Antibody design against a NarL/FixJ family response regulator

The target is a DNA-binding response regulator of the NarL/FixJ family from Armatimonas, and the sequence used may be a single domain of it. The binder is an antibody Fv. All structures and outcomes here are computed predictions, and none has been measured.

Target sequence: MIEPEALKQAPSACPLSPAMLRLLQDAVALGTTNNKLLASHRGCPEETIKSLFYRINLALGTKSRSEAIMKAISEKWIDIKSDQH

Starting design: VH: EVQLQQSGPELVKPGASVKMSCKASGYTFDDYITHWNKQSHGKSLEWIGYILQHFGNTGYNHKFKGKATLTVDKSSSTAYMDVRTLTSEDSAVYYCGREDYDMKMYWGQGTTLTVSS VL: DVLMTQTPLSLPVSLGDQASISCRSSQTSDDEDYPPFVEWYLQKPGQSPKLLIYKDSNRFSGVPDRFSGSGSGTDFTLKISRVEAEDLGVYYCFQNMGQYGTFGGGTKLEIK

Computed backbone of the complex, before any changes:
Amino acid sequence: MIEPEALKQAPSACPLSPAMLRLLQDAVALGTTNNKLLASHRGCPEETIKSLFYRINLALGTKSRSEAIMKAISEKWIDIKSDQH
Amino acid sequence: EVQLQQSGPELVKPGASVKMSCKASGYTFDDYITHWNKQSHGKSLEWIGYILQHFGNTGYNHKFKGKATLTVDKSSSTAYMDVRTLTSEDSAVYYCGREDYDMKMYWGQGTTLTVSS
Amino acid sequence: DVLMTQTPLSLPVSLGDQASISCRSSQTSDDEDYPPFVEWYLQKPGQSPKLLIYKDSNRFSGVPDRFSGSGSGTDFTLKISRVEAEDLGVYYCFQNMGQYGTFGGGTKLEIK
């Protein structure tokens, strides 16, 4: 008889959109939260970087970009590998 | 075309609780933010907090933590604010605001709360 | 925590004048980790506030181009290049910091 606990799905709730996750992964890969550098890498206006971080902080309950990145790493939503360029 | 309709005025006694509503109609954004603000008569606005409509995440101004509780009904595009343990200092107009993804803010008409013996 | 100091409290003008309203955040200006977005509102008696400027300098739909927002760091300004009668009322700035927001104390724009 198969144990019901083996079928139980662990809760996995990432409140971030794919665009938000990409931004956090880019910030880790580049080692910066600077709007200009991230915008240049992404090919978007700096205002877009600022707006994405605004919504990330609201979704995560974090007050800074560094805090948001650390939380995403600790939750394993993003990868800390620096060999992704 | 987005319109916010807030619940009607409330006259309540000290010590009671009140629950206000803010319903969005027209086209709605998938995960917009609802903000709540307080304006006492003749004074500036105070920000109370926010709630994400689809995910229900909240953040509060520390002054209102434990005083106000924000909730949503996802299916009806309605946000709620519960204000507990009312005193005369809670008498104010309360506004909801809907922030779209471009950070444009749309305001409801306000709910007047009067707390009187 | 973070204050938003708005000046002046009262701004008497003649129609056609230029008007300038300032807001200063008590937040330190150099921290790229949580830059605020600033909004500007006009409120007339008995009405909800109306958004004029969002994200520091973007005019809301239908707002005339005589309104402009500027600033960075901790200092922000709303300018009206030629005041009209419909511009009279109380102006508020708001700094939107995500987890916290703070309104300025208001500026009453009124005729001399």
């Amino acid at each position: 008889m198969i144990e019901p606990e083996a079928l139980k799905q662990a809760p996995s709730a990432c409140p971030l959109s794919p665009a938000m996750l990409r931004l956090l992964q880019d910030a880790v890969a580049l080692g910066t939260t600077n709007n200009k550098l991230l915008a240049s890498h992404r090919g978007c206006p700096e205002e877009t970087i600022k707006s994405l971080f605004y919504r990330i902080n609201l979704a995560l309950g974090t007050k800074s970009r560094s805090e948001a990145i650390m939380k995403a790493i600790s939750e394993k939503w993003i990868d800390i590998k620096s060999d992704q360029h | 075309e987005v319109q916010l309709q807030q619940s009607g005025p409330e006259l309540v006694k000290p010590g009671a609780s009140v629950k206000m509503s803010c319903k969005a109609s027209g086209y709605t954004f998938d995960d917009y933010i609802t903000h709540w603000n307080k304006q006492s008569h003749g004074k500036s606005l105070e920000w109370i907090g926010y709630i994400l409509q689809h995910f229900g995440n909240t953040g509060y101004n520390h002054k209102f933590k434990g005083k106000a509780t924000l909730t949503v009904d996802k299916s009806s595009s309605t946000a709620y604010m519960d204000v507990r343990t009312l005193t005369s200092e809670d008498s104010a107009v309360y506004y909801c605001g809907r922030e779209d993804y471009d950070m444009k803010m749309y305001w409801g008409q306000g709910t007047t709360l009067t707390v009187s013996s | 925590d973070v204050l938003m100091t708005q000046t002046p409290l009262s701004l008497p003008v003649s129609l056609g004048d230029q008007a300038s309203i300032s807001c200063r955040s008590s937040q330190t200006s150099d921290d790229e980790d949580y830059p605020p977005f600033v909004e500007w509102y006009l409120q007339k008696p008995g009405q909800s506030p109306k958004l004029l400027i969002y994200k520091d300098s973007n005019r809301f739909s239908g707002v005339p181009d005589r309104f402009s927002g500027s600033g960075s760091g901790t200092d922000f300004t709303l300018k009206i290049s030629r005041v009209e009668a419909e511009d009279l009322g109380v102006y508020y700035c708001f700094q939107n910091m995500g987890q916290y927001g703070t309104f300025g104390g208001g500026t009453k724009l009124e005729i001399k």

The site is largely helical, running from E46 to A59 and on through a loop to R65 and S66, with P15, N34 and N35 alongside. Target residues carry no prefix, while H: and L: mark the binder's heavy and light chains. Numbering is sequential along each chain and follows no antibody scheme.

Step 1 changes N to F at position H:57, in CDR-H2, where the asparagine hydrogen-bonds to the backbone of A59. Prediction places the variant below the starting design. No reliable pose emerges. Phenylalanine is bulkier and its side chain cannot make that bond, and either could account for the loss.

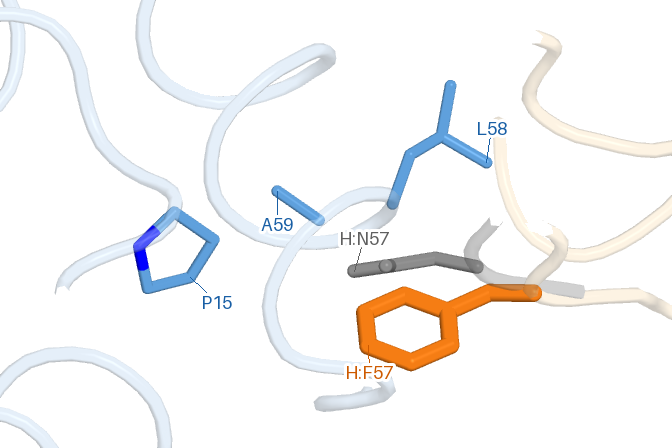
N to F at H:57 near P15, L58 and A59, with the old side chain gray, the new one orange and target residues blue. Here and below, any dashes link polar atoms that lie close in one sampled model; the text goes by what most predictions agree on, which may be fewer bonds.

Step 2 changes D to P at position H:31 and D to G at position L:33. The first aspartate bonds to R55 through its backbone, and the second rests against R65. With both changes, the binder is predicted to grip worse. Its placement is uncertain. Each change removes an acid near an arginine, but their effects cannot be separated.

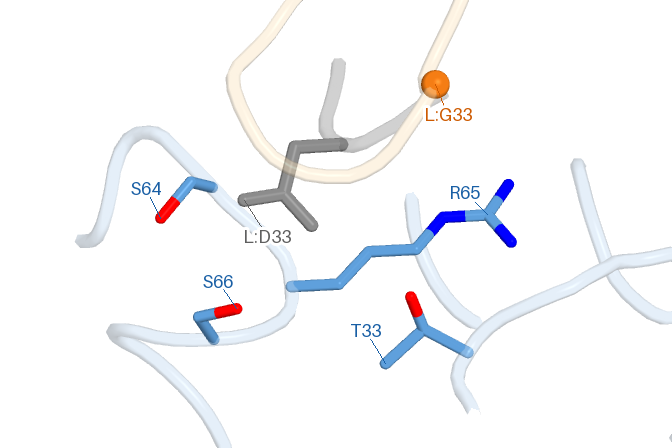
D to G at L:33, overlaid on the earlier pose, with T33, S64, R65 and S66.

Step 3 changes E to I at position H:99, in CDR-H3, where the glutamate lies against Y54 and hydrogen-bonds to it. Compared with the best design so far, its modelled binding is worse. There is no dependable pose to inspect, though isoleucine offers the tyrosine hydroxyl no partner.

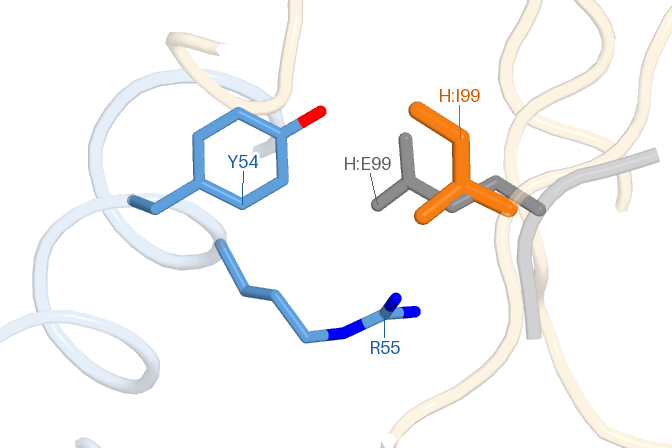
E to I at H:99, overlaid on the earlier pose, with Y54 and R55.

Step 4 makes two CDR-L1 changes, D to L at position L:33 and P to G at position L:36. The aspartate contacts R65, and the proline's backbone bonds to K50. This variant is dropped, as it is expected to bind worse. The model cannot place it with confidence. Lost charge or a floppier loop could be responsible.

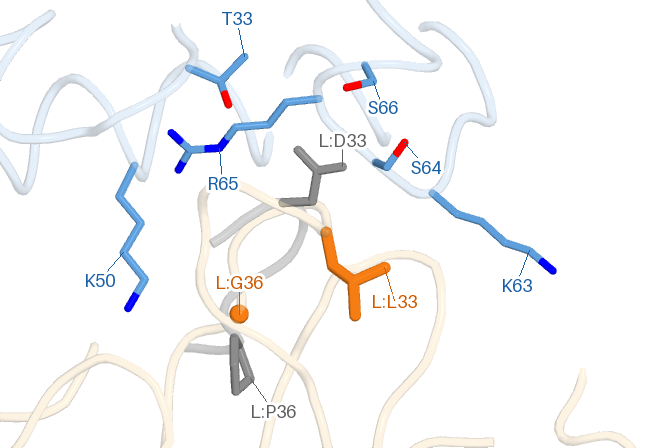
D to L at L:33 and P to G at L:36, with T33, K50 and K63 through S66.

Step 5 changes Q to T at position L:99, in CDR-L3. The glutamine bonds to the backbone of N57 and lies along G61, T62 and K63. The predicted verdict is neutral, and the starting design stays. Threonine touches L58 and G61 and bonds to the backbone of T62, so one polar contact appears to substitute for another.

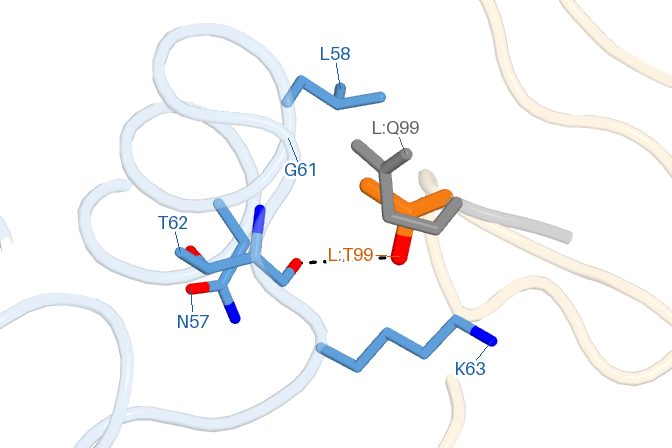
Q to T at L:99, with N57, L58, G61, T62 and K63.

Step 6 changes E to W at position H:99, again replacing the glutamate that bonds to Y54. Prediction puts it far below the best design so far. No trustworthy pose results. Like isoleucine, tryptophan lacks the carboxylate, and its large ring probably adds crowding.

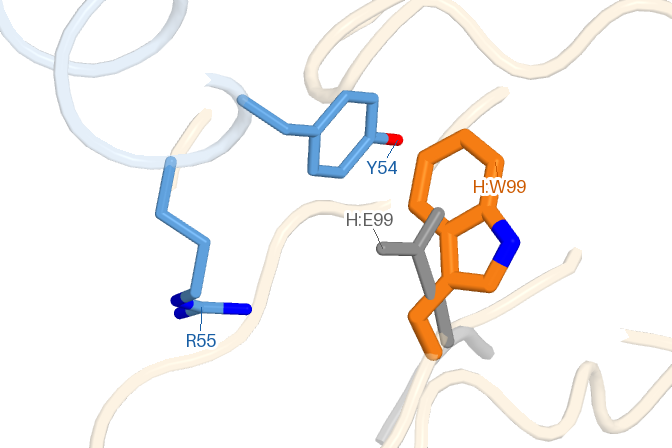
E to W at H:99, overlaid on the earlier pose, with Y54 and R55.

Step 7 changes D to P at position L:33 and Y to W at position L:34. The aspartate sits against R65, while the tyrosine only grazes K63. The modelled grip on the target is worse. The pose is again unresolved. All three variants lacking H- and charge-bearing aspartate at L:33 fare worse, which hints that it matters, but each carries a second change.

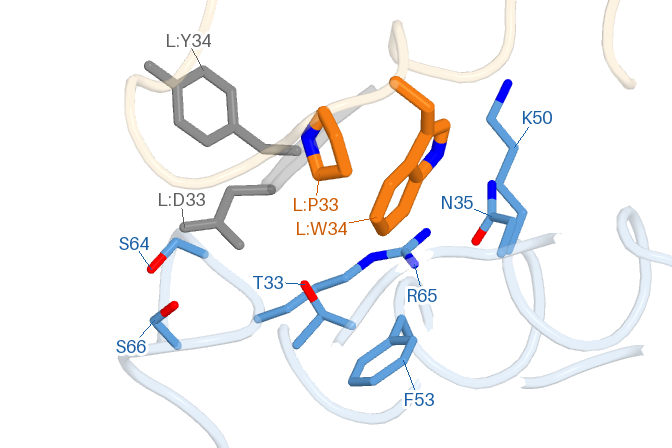
D to P at L:33 and Y to W at L:34, overlaid on the earlier pose, with T33, N35, K50, F53, S64, R65 and S66.

Step 8 changes N to K at position L:96, in CDR-L3, where the asparagine touches Y54 and hydrogen-bonds to it. Its predicted binding is better, and it becomes the best design so far. Lysine keeps the contact without the bond. Elsewhere L:D33 bonds to N34 and L:Y34 meets R65, while L:Q99 loses its bond to N57. A positive charge may suit this spot because the acidic H:E99 adjoins the same tyrosine.

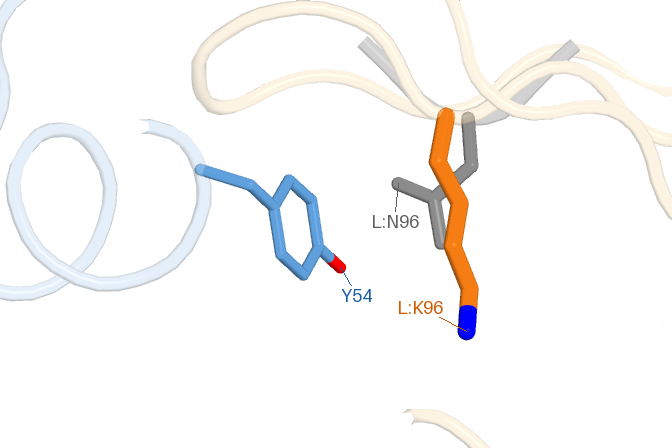
N to K at L:96, with Y54.

Step 9 changes H to L at position H:35, whose histidine has only marginal contact with Y54. The variant is expected to bind far worse and is discarded. Leucine makes no lasting target contact, and the new CDR-L1 contacts with N34 and R65 disappear. The histidine's slight contact does not explain so large a loss, so it may instead support the surrounding loops.

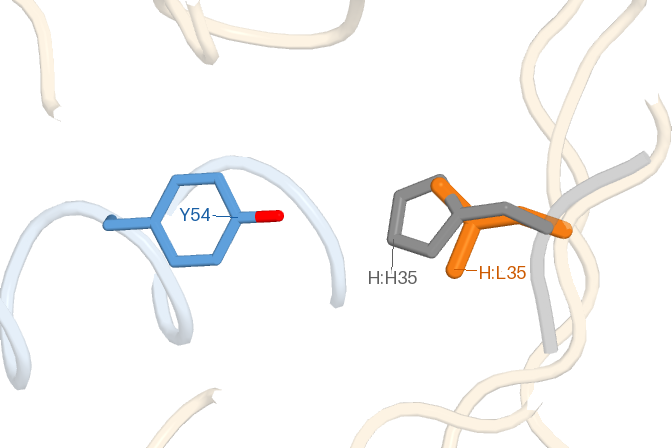
H to L at H:35, with Y54.

Step 10 changes F to H at position H:55, in CDR-H2, where the ring leans on P15. The computed result is neutral, so phenylalanine stays. Histidine leans on P15 too, suggesting that this contact tolerates a more polar ring.

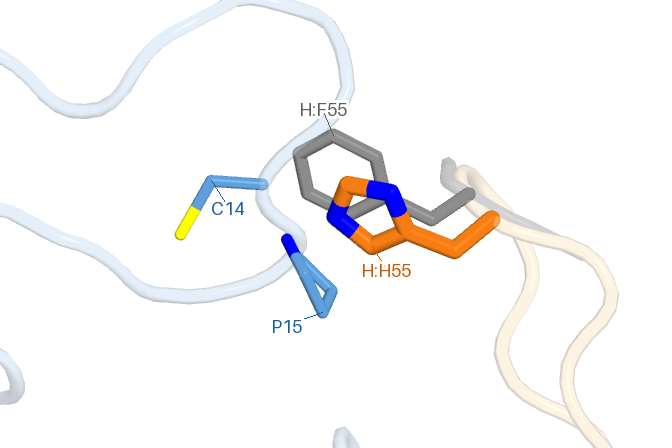
F to H at H:55, with C14 and P15.

Step 11 changes Y to S at position H:32, where the tyrosine just brushes R55. Prediction ranks it level with the best design so far, and it is not kept. Serine has no stable contact with the target. L:E32 gains bonds to R65 while contacts with R55 and N34 are lost elsewhere, and the tyrosine appears to contribute little.

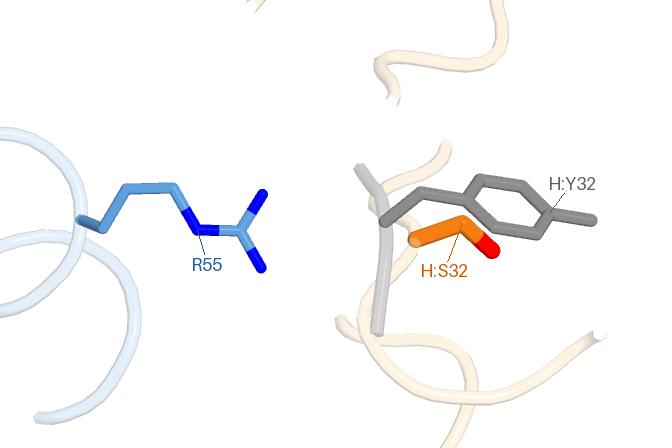
Y to S at H:32, with R55.

Step 12 changes F to L at position H:29 and N to Y at position H:57. The phenylalanine makes no persistent target contact, and the asparagine bonds to the backbone of A59. This binder is predicted to grip worse. The leucine also stays off the target, while the tyrosine lies against P15 and A59 without the bond, and CDR-L1 loses contacts with N34 and R65. The echo of step 1 suggests that aromatic rings suit H:57 poorly, though H:29 may contribute.

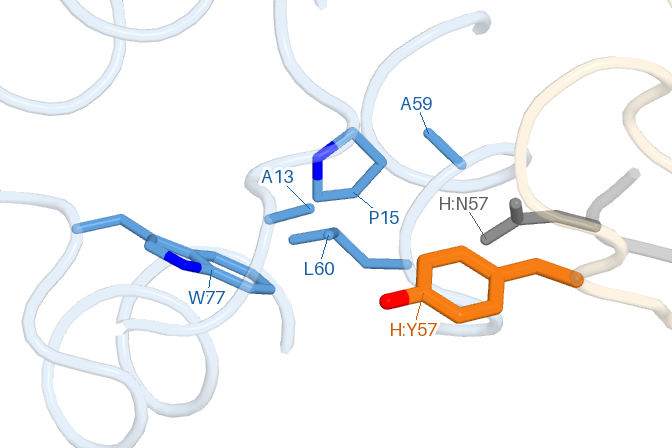
N to Y at H:57, with A13, P15, A59, L60 and W77.

Step 13 changes H to I at position H:35, the histidine at the fringe of Y54. Its modelled binding is worse than that of the best design so far. Isoleucine does not hold contact with the target, and CDR-L1 shifts, with L:D33 leaving N34 for a salt bridge to R65. Both aliphatic replacements lose, consistent with a structural role for the polar ring.

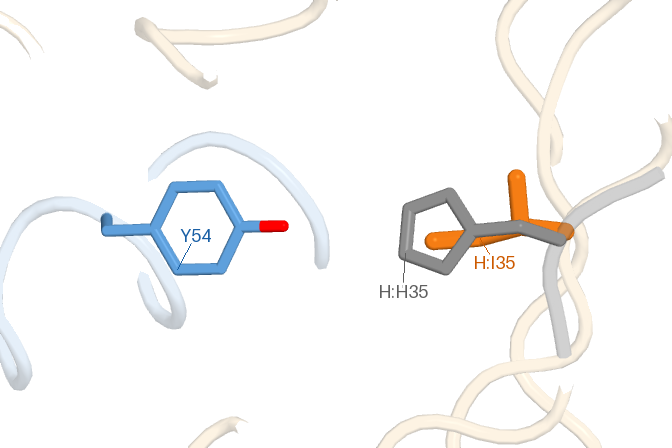
H to I at H:35, with Y54.

Step 14 changes G to A at position L:98, in CDR-L3, where glycine only skims Y54, N57, L58 and K63. The variant is expected to bind better and is carried forward. Alanine nestles against Y54, N57 and L58, and L:Q99 bonds to the backbones of N57 and T62, although H:D31 and H:I33 lose contacts with R55. The methyl group probably fills a small gap and may steady the loop.

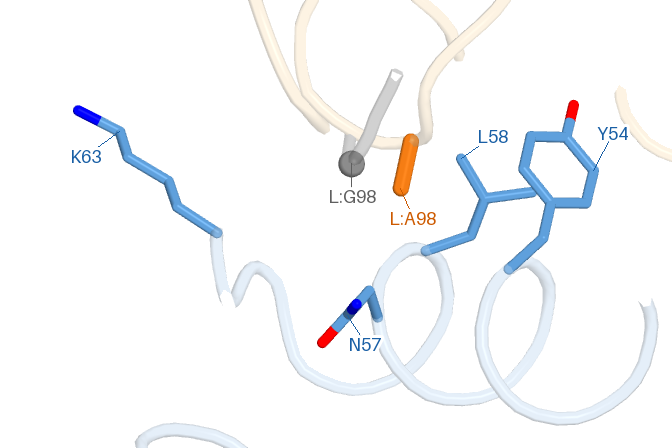
G to A at L:98, with Y54, N57, L58 and K63.

Step 15 changes N to T at position H:57 and P to D at position L:35. The asparagine bonds to the backbone of A59, and the proline's backbone bonds to K50. The predicted verdict is a gain, and both changes are kept. Threonine preserves the A59 bond. Aspartate bonds to N35 and forms salt bridges with K50 and R65, and L:D56 also pairs with K50. An acid between two basic residues is a plausible source of the gain, but neither change is tested alone.

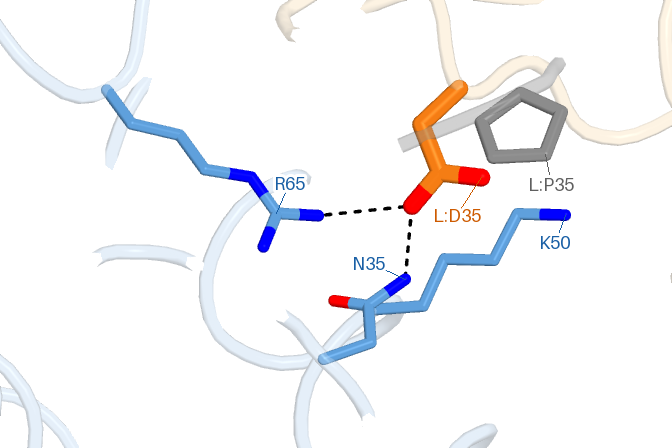
P to D at L:35, with N35, K50 and R65.

Step 16 changes K to E at position L:96, where the lysine lies against Y54. Prediction places it far below the best design so far. Glutamate touches Y54 and hydrogen-bonds to it, but L:A98 loses that tyrosine and L:Q99 loses its bond to N57. Lysine outranks both asparagine and glutamate without any such bond, so charge seems to matter more here, perhaps because a second acid repels H:E99.

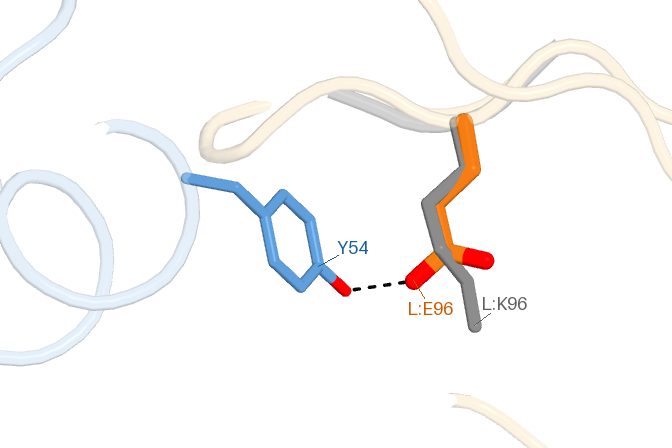
K to E at L:96, with Y54.

Step 17 changes F to L at position H:55 and P to I at position L:36. The phenylalanine contacts C14 and P15, and the proline's backbone bonds to K50. With these changes the binder is predicted to grip better, and both are kept. Leucine touches P15 and A59, and isoleucine retains the K50 bond. H:L52 gains L58 and H:Y101 regains R55, while L:D35 loses its bond to N35. A closer nonpolar fit in CDR-H2 may help, though the credit cannot be divided.

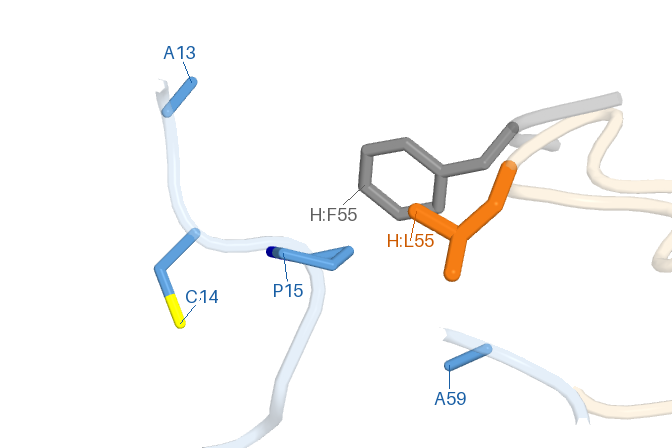
F to L at H:55, with A13, C14, P15 and A59.

The step 17 design is the best overall, with a confidently modelled interface and far better predicted binding than the start. It carries H:L55, H:T57, L:D35, L:I36, L:K96 and L:A98.

Final design: VH: EVQLQQSGPELVKPGASVKMSCKASGYTFDDYITHWNKQSHGKSLEWIGYILQHLGTTGYNHKFKGKATLTVDKSSSTAYMDVRTLTSEDSAVYYCGREDYDMKMYWGQGTTLTVSS VL: DVLMTQTPLSLPVSLGDQASISCRSSQTSDDEDYDIFVEWYLQKPGQSPKLLIYKDSNRFSGVPDRFSGSGSGTDFTLKISRVEAEDLGVYYCFQKMAQYGTFGGGTKLEIK

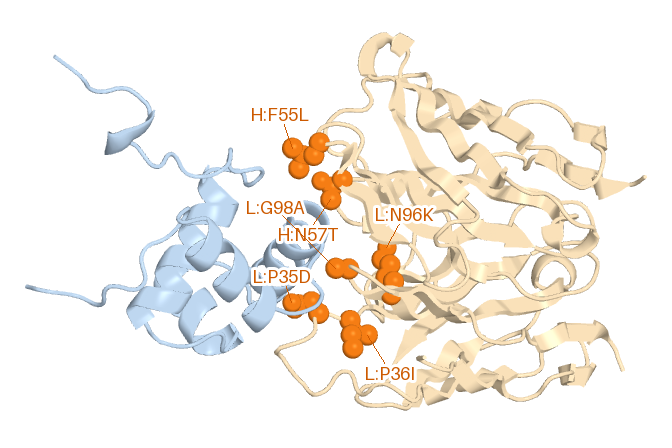
The final complex, with the target pale blue, the binder pale orange and side chains that differ from the start as orange spheres.

The predictions favor a binder that surrounds Y54, with H:E99 supplying a hydrogen bond and H:M103 and L:F37 supplying nonpolar contact. Nearby they favor lysine at L:96, alanine at L:98 and histidine at H:35. The patch formed by L58, A59 and P15 is covered by H:I33, H:Y50, H:L52 and H:L55, and the backbone of A59 appears to want a small hydrogen-bonding side chain at H:57. Glutamine or threonine at L:99 can bond to the target backbone around N57 and T62.

For the region around K50 and R65, the predictions favor an acidic CDR-L1, with L:D35 pairing with R65, L:D33 bonding to R65 and S66, and the backbone at L:36 holding K50. L:K55 pairs with E47. They disfavor an acid at L:96, hydrophobic replacements for H:E99, aliphatic residues at H:35 and aromatic rings at H:57. Removing L:D33 also looks risky, though that evidence comes only from paired changes.